User: An exposed tyrosine sits on a strand near the start of my target, the cyanophage baseplate Pam3 plug gp18 domain-containing protein. How do substitutions in a nanobody affect binding there?

Target: MATTFYEVPLSGAPQTFSASINGTTYNLRFTYQNVDQGGWVLDIADASGNAIVQGIPLVTGADLLAQYGYLGLGAGLFVTTDGDPDAVPTFDNLGTTSHLYVAITT

Starting nanobody: DVQLVESGGGLVQAGGSLRLSCAASGFTFSNNAMYWGRQAPGKGREWVSGIQDDGKRTAYASSVKGRFTISRDNAKNTLYLQMNNLKPEDTALYYCVKDKRDTNILVLGPADLDYWGQGTQVTVSS

In silico complex, binder last:
Amino acid sequence: MATTFYEVPLSGAPQTFSASINGTTYNLRFTYQNVDQGGWVLDIADASGNAIVQGIPLVTGADLLAQYGYLGLGAGLFVTTDGDPDAVPTFDNLGTTSHLYVAITT
Amino acid sequence: DVQLVESGGGLVQAGGSLRLSCAASGFTFSNNAMYWGRQAPGKGREWVSGIQDDGKRTAYASSVKGRFTISRDNAKNTLYLQMNNLKPEDTALYYCVKDKRDTNILVLGPADLDYWGQGTQVTVSS
């Protein structure tokens, strides 16, 4: 059993794009909540735009999809930050020193 | 028919660099996401990197991130992989790869990618 990590290509801007993960196309929407407890948030929709999961905060330390195994994506999502594994992504460092990975176990 | 012809492989010392090229024909290159894959001796095929049709989004397996750079020249129908800081574990047959669909949707990680070229051998000595 081996887990391989594939970085989601992101920049420090709110963005939406489509990606294929485990043979299924998803629309990924990244927004930034500019409030006292703000941070990057991920929404996942199917290829037709129907919501699957909304409001996933990009935080370190755990699989972001741990409670969503019933949805059958077959992959985990993990956030890391260079130099401080506990730091959450900031507006400016997403895709540069902070990273989102798709984790696939075969 | 889709044709993918890789070149630029060779023998290189650890820490060295190589640049691979892939000449593509038989489809509209500029409408397709493209990929590099590899197969090390005794192992299965491995997804290495992908690039969207316009070149703006690129993705990498964690094992090569920061050392390899994928790029493309749509005017020349050519895909590139710049490999820096090569390690013995990078030794493999490297393939230019295309999804069976004509699509710019980027496949992240292992998927049914149907068109693989003949490959170009990269050997990294210690």

Expert: That is the target's Tyr6, numbering each chain sequentially rather than by an antibody scheme. All structures and binding changes here come from computation, not experiment.

The nanobody's framework and CDR2 lie along the target's Phe5 to Pro9, while CDR3 pairs backbones with the target's Ser20. Each design is compared with the current lead, initially the starting nanobody.

User: What do Ala59Ser, Ile105Phe and Pro110Tyr do?

Expert: They are expected to hurt badly. In the starting nanobody, CDR2's Ala59 rests on the target's Pro9; in CDR3, Ile105 covers the target's Ser18, Ala19 and Thr25, and Pro110 meets Tyr6. The variant has no reliable pose, so crowding by the new rings is only a guess.

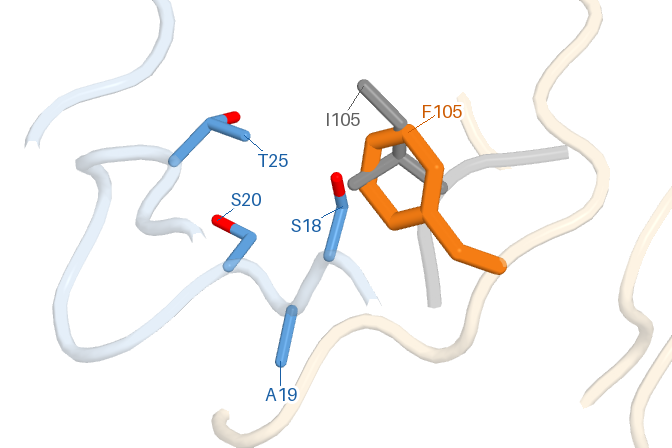
Ile105Phe beside the target's Ser18, Ala19 and Thr25, with the old side chain gray, the new orange and target residues blue. Each close-up shows one of several predicted models, with close polar atoms joined by dashes; the description keeps to bonds found in a majority of the models.

User: And Val107Ser, Leu108Trp and Pro110Phe in CDR3?

Expert: These are predicted to be strongly deleterious. Val107 lies against the target's Ser20, while Leu108 contacts Val8 and Ala19 and hydrogen-bonds to Ser20, backbone to backbone. Tryptophan may be too bulky here, though the new interface is unresolved.

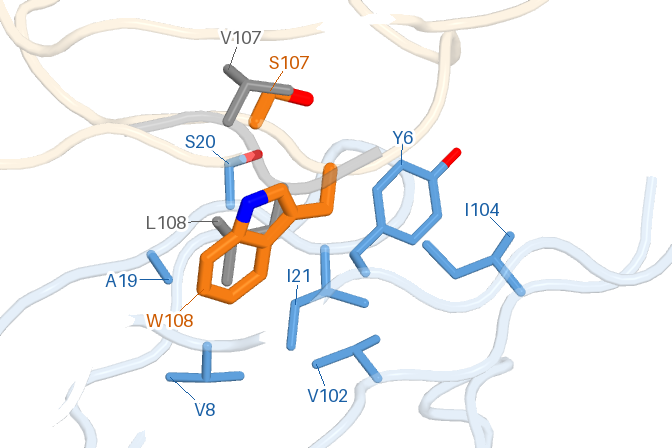
Leu108Trp and Val107Ser near the target's Val8, Ala19 and Ser20.

User: What about Ala59Pro with Pro110Leu?

Expert: The pair is expected to help, and becomes the current lead. Pro59 reaches the target's Val8 as well as Pro9, plausibly because its ring offers more nonpolar surface. Leu110 gives up the Tyr6 contact, while the nanobody's Leu108 now touches Tyr6 and Val102. Neither substitution can be credited alone.

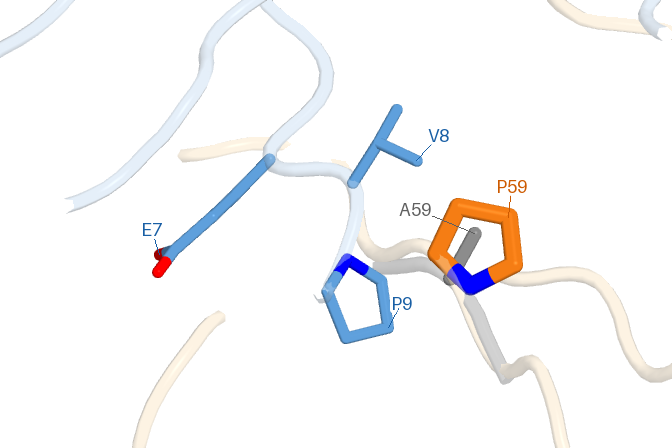
Ala59Pro beside the target's Glu7, Val8 and Pro9.

User: How do Arg57Val, Pro59Phe and Ile105Leu fare?

Expert: A large loss of binding is predicted. CDR2's Arg57 hydrogen-bonds to the target's Gln15 and Pro9 backbone and leans on Phe17. Valine's side chain cannot make those bonds, but with two packing residues also changed and no dependable pose, the cause stays open.

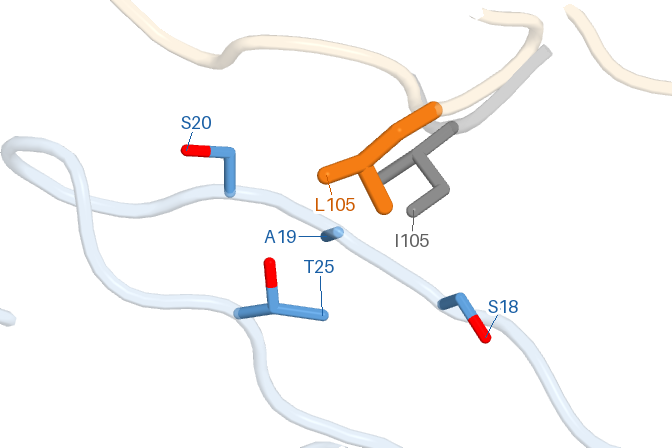
Ile105Leu near the target's Ser18, Ala19 and Thr25.

User: Suppose I use Arg57Tyr, Arg101Leu and Leu108Ile.

Expert: That is expected to hurt greatly, leaving no trustworthy pose. CDR3's Arg101 only grazes the target's Ser20 and Thr25, and isoleucine preserves the nonpolar character of Leu108. Losing Arg57's hydrogen bonds seems the likeliest explanation.

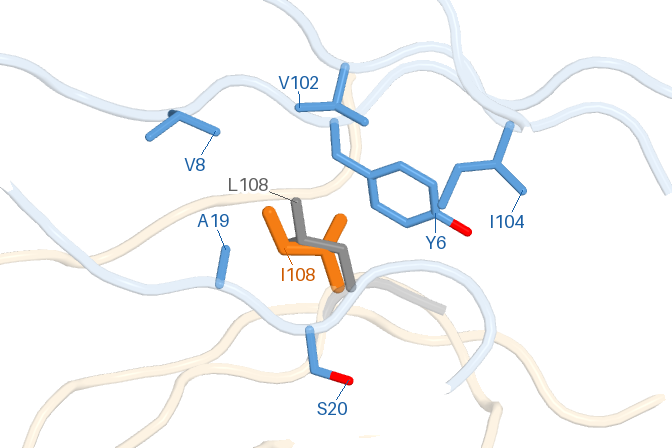
Leu108Ile among the target's Tyr6, Val8 and Val102.

User: What of Arg57Leu, Thr58Asp and Pro59Tyr, all in CDR2?

Expert: The set is predicted to be highly deleterious. Thr58 merely brushes the target's Pro9, but its neighbors supply hydrogen bonds and close packing. Leucine cannot replace those bonds, and tyrosine may not fit against Val8 and Pro9; no convincing pose emerges to check.

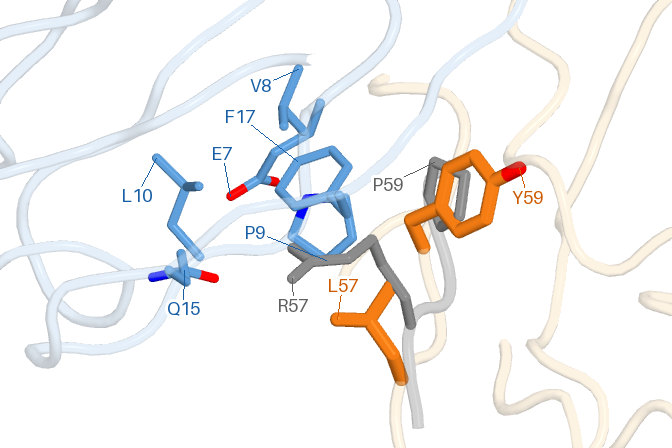
Arg57Leu and Pro59Tyr near the target's Pro9, Gln15 and Phe17.

User: And Thr58Lys, Pro59Ala and Leu108Phe?

Expert: They are predicted to be neutral, so the current lead stays. Phe108 keeps the backbone bond to the target's Ser20 and spreads across Tyr6, Val8, Pro9, Phe17 and Ala19, though it leaves Val102. Ala59 loses Val8, and Lys58 remains peripheral. Gains and losses may cancel.

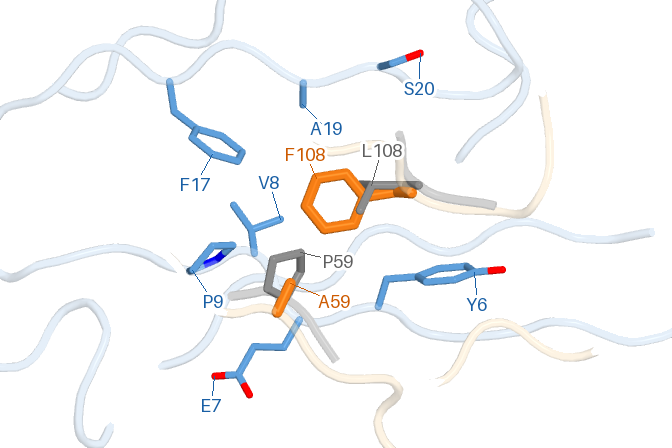
Leu108Phe and Pro59Ala by the target's Tyr6, Pro9 and Phe17.

User: What happens with Arg57Val and Pro59Tyr?

Expert: Binding is expected to suffer severely, and no firm pose is found. With CDR3 unchanged, the damage traces to CDR2, through lost bonds to the target's Pro9 and Gln15, excess bulk beside Val8, or both.

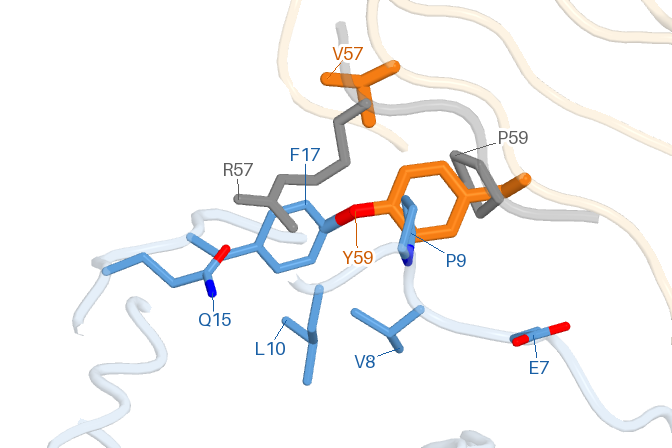
Pro59Tyr and Arg57Val near the target's Val8, Pro9 and Gln15.

User: How about Leu108Gly and Gly109Pro?

Expert: These are expected to hurt considerably. Glycine removes the side chain lying on the target's Tyr6 and Val102. Gly109 scarcely meets Tyr6, but proline restricts the backbone and could distort the neighboring pairing with Ser20. Both are inferences, as the pose is uncertain.

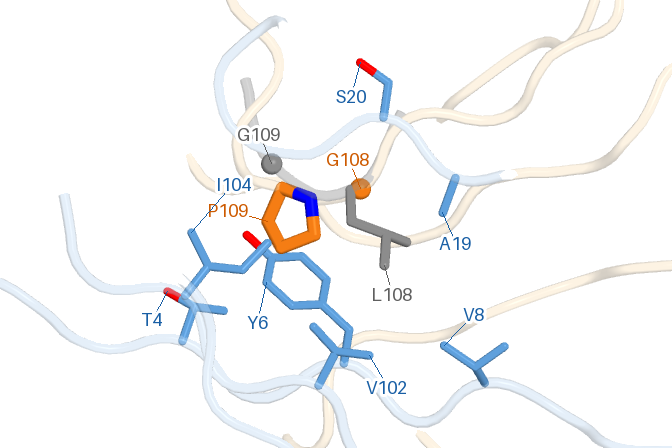
Leu108Gly and Gly109Pro overlaid on the current lead's pose, near the target's Tyr6, Ser20 and Val102.

User: And Pro59Gly, Leu108Val and Asp112Ser?

Expert: The combination is predicted to be very deleterious, with no credible pose. CDR3's Asp112 only skims the target's Ser20 and Gly23. The other substitutions shrink two nonpolar side chains, probably thinning the packing on Val8, Pro9, Tyr6 and Val102.

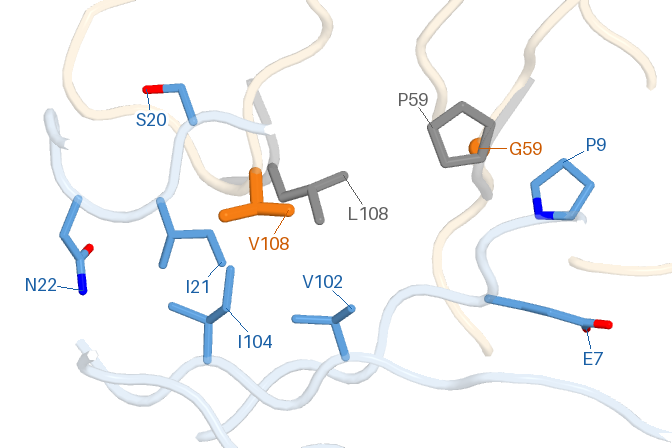
Leu108Val and Pro59Gly overlaid on the current lead's pose, near the target's Pro9 and Val102.

User: What if Pro59Ala and Leu108Phe come with Arg101Thr?

Expert: That is expected to hurt, though less drastically. Phe108 touches the target's Tyr6, Phe17 and Ala19, Ala59 keeps only Pro9, and Thr101 makes no lasting contact. The framework's Ser62 also loses a hydrogen bond to the target's Phe5 backbone. The neutral design had Thr58Lys instead of Arg101Thr, so Arg101 may matter despite its light contact, or Lys58 may have compensated.

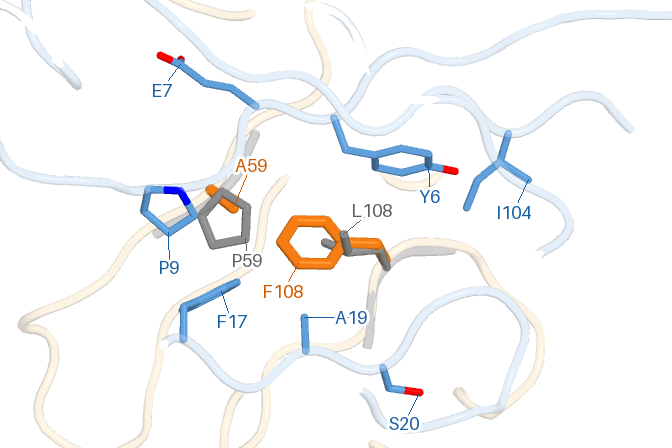
Leu108Phe and Pro59Ala near the target's Tyr6, Pro9 and Ala19.

User: What do Asp53Asn, Asp99Thr and Leu108Ile give?

Expert: They are predicted to be beneficial, and this design becomes the current lead. Ile108 retains the target's Tyr6, Val102 and Ser20 and adds Val8, suggesting its branched shape suits this nonpolar patch, although the nanobody's Val107 eases off Ser20. Positions 53 in CDR2 and 99 in CDR3 have no stable target contact before or after, but removing their negative charges could contribute indirectly.

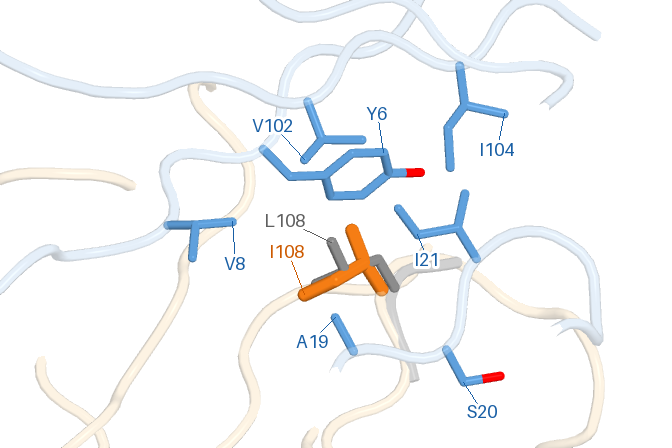
Leu108Ile beside the target's Tyr6, Val8, Ser20 and Val102.

User: And Arg57Lys with Asp112Gly?

Expert: The pair is expected to hurt sharply, and its pose is unreliable. Asp112 is marginal at the interface, whereas Arg57 engages the target's Pro9, Gln15 and Phe17. Lysine keeps the charge but lacks the flat guanidinium group, which may be needed to bridge them.

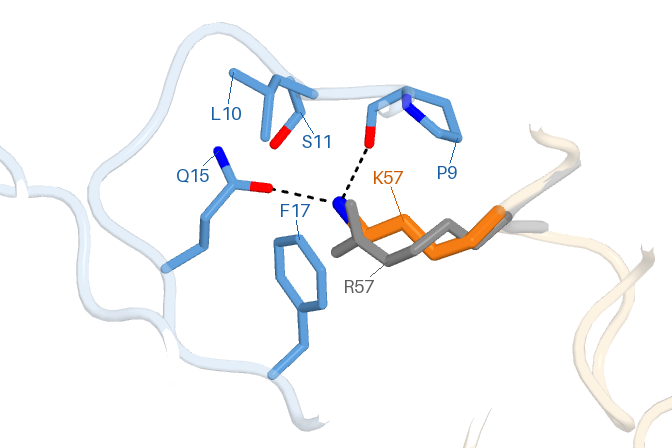
Arg57Lys near the target's Pro9, Gln15 and Phe17.

User: What about Pro59Asn and Val107Gln?

Expert: Predictions make these markedly deleterious. Val107 now hardly touches the target's Ser20, while Pro59 sits on Val8 and Pro9. A polar amide plausibly suits that nonpolar spot poorly, but no well-defined pose confirms it.

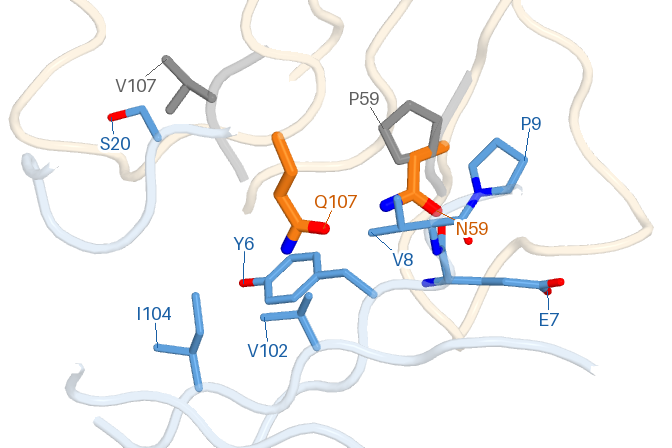
Val107Gln and Pro59Asn overlaid on the current lead's pose, near the target's Val8, Pro9 and Ser20.

User: How do Val107Ile, Ile108Val and Gly109Val do?

Expert: They are expected to hurt substantially, with the pose again in doubt. Val108 would reach less far toward the target's Tyr6, Val8 and Val102. Gly109 lies just within reach of Tyr6 and Ile104, where a branched side chain might crowd or strain the loop.

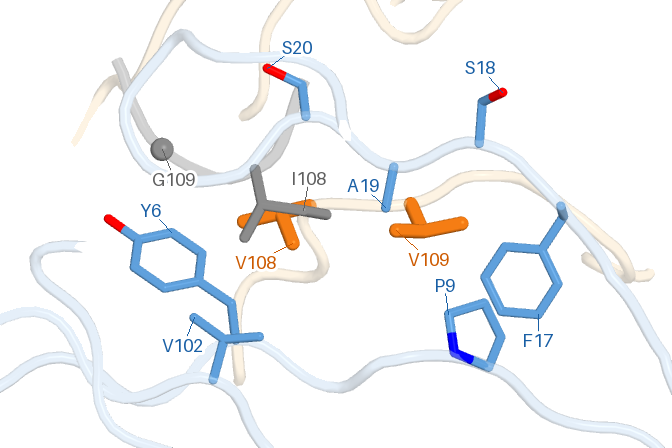
Ile108Val and Gly109Val near the target's Tyr6, Ser20 and Val102.

User: And Lys56Gly, Ala111Glu and Asp112Gly?

Expert: This design is predicted to be beneficial and becomes the current lead. CDR3's Glu111 rests on the target's Asn22, as alanine did. Gly112 loses its faint contacts, position 56 in CDR2 stays clear, and Arg57 stops packing on Pro9 but keeps its hydrogen bonds. These contacts do not explain the gain. Still, tolerance of Asp112Gly here points to Arg57Lys as the problem in their earlier pairing.

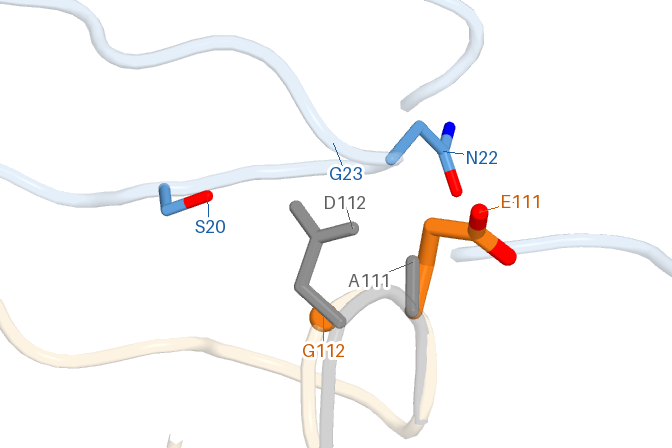
Ala111Glu and Asp112Gly beside the target's Ser20, Asn22 and Gly23.

User: Which design is best overall?

Expert: That last one, with a confidently modelled interface and far better predicted binding than the start. It carries Asp53Asn, Lys56Gly, Ala59Pro, Asp99Thr, Leu108Ile, Pro110Leu, Ala111Glu and Asp112Gly.

Final nanobody: DVQLVESGGGLVQAGGSLRLSCAASGFTFSNNAMYWGRQAPGKGREWVSGIQNDGGRTPYASSVKGRFTISRDNAKNTLYLQMNNLKPEDTALYYCVKTKRDTNILVIGLEGLDYWGQGTQVTVSS

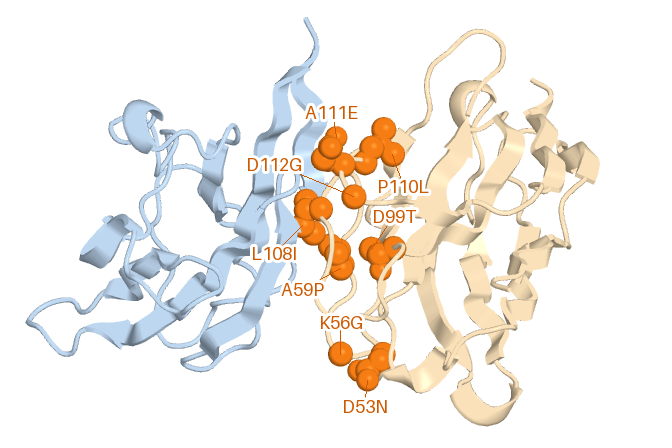
The whole final complex, with the target pale blue, the nanobody pale orange and substituted side chains as orange spheres.

User: What does this target want from a binder?

Expert: The predictions favor backbone pairing on two strands: the nanobody's Tyr60 and Ser62 with the target's Glu7 and Phe5, and its Leu106 and Ile108 with Ser20. The nanobody's Trp47, Lys65 and Ile105 add packing on Tyr6, Glu7 and the Ala19 area, respectively.

They also favor arginine at nanobody position 57 for hydrogen bonding, compact nonpolar proline at 59 against the target's Val8 and Pro9, and isoleucine at 108 against Tyr6, Val8 and Val102, with leucine or phenylalanine workable there.

Designs predicted to fare badly suggest avoiding any replacement of Arg57 or Gly109; aromatic, polar or glycine residues at 59; tryptophan, valine or glycine at 108; and aromatics at 110. Every substitution comes with others, so these preferences remain inferences.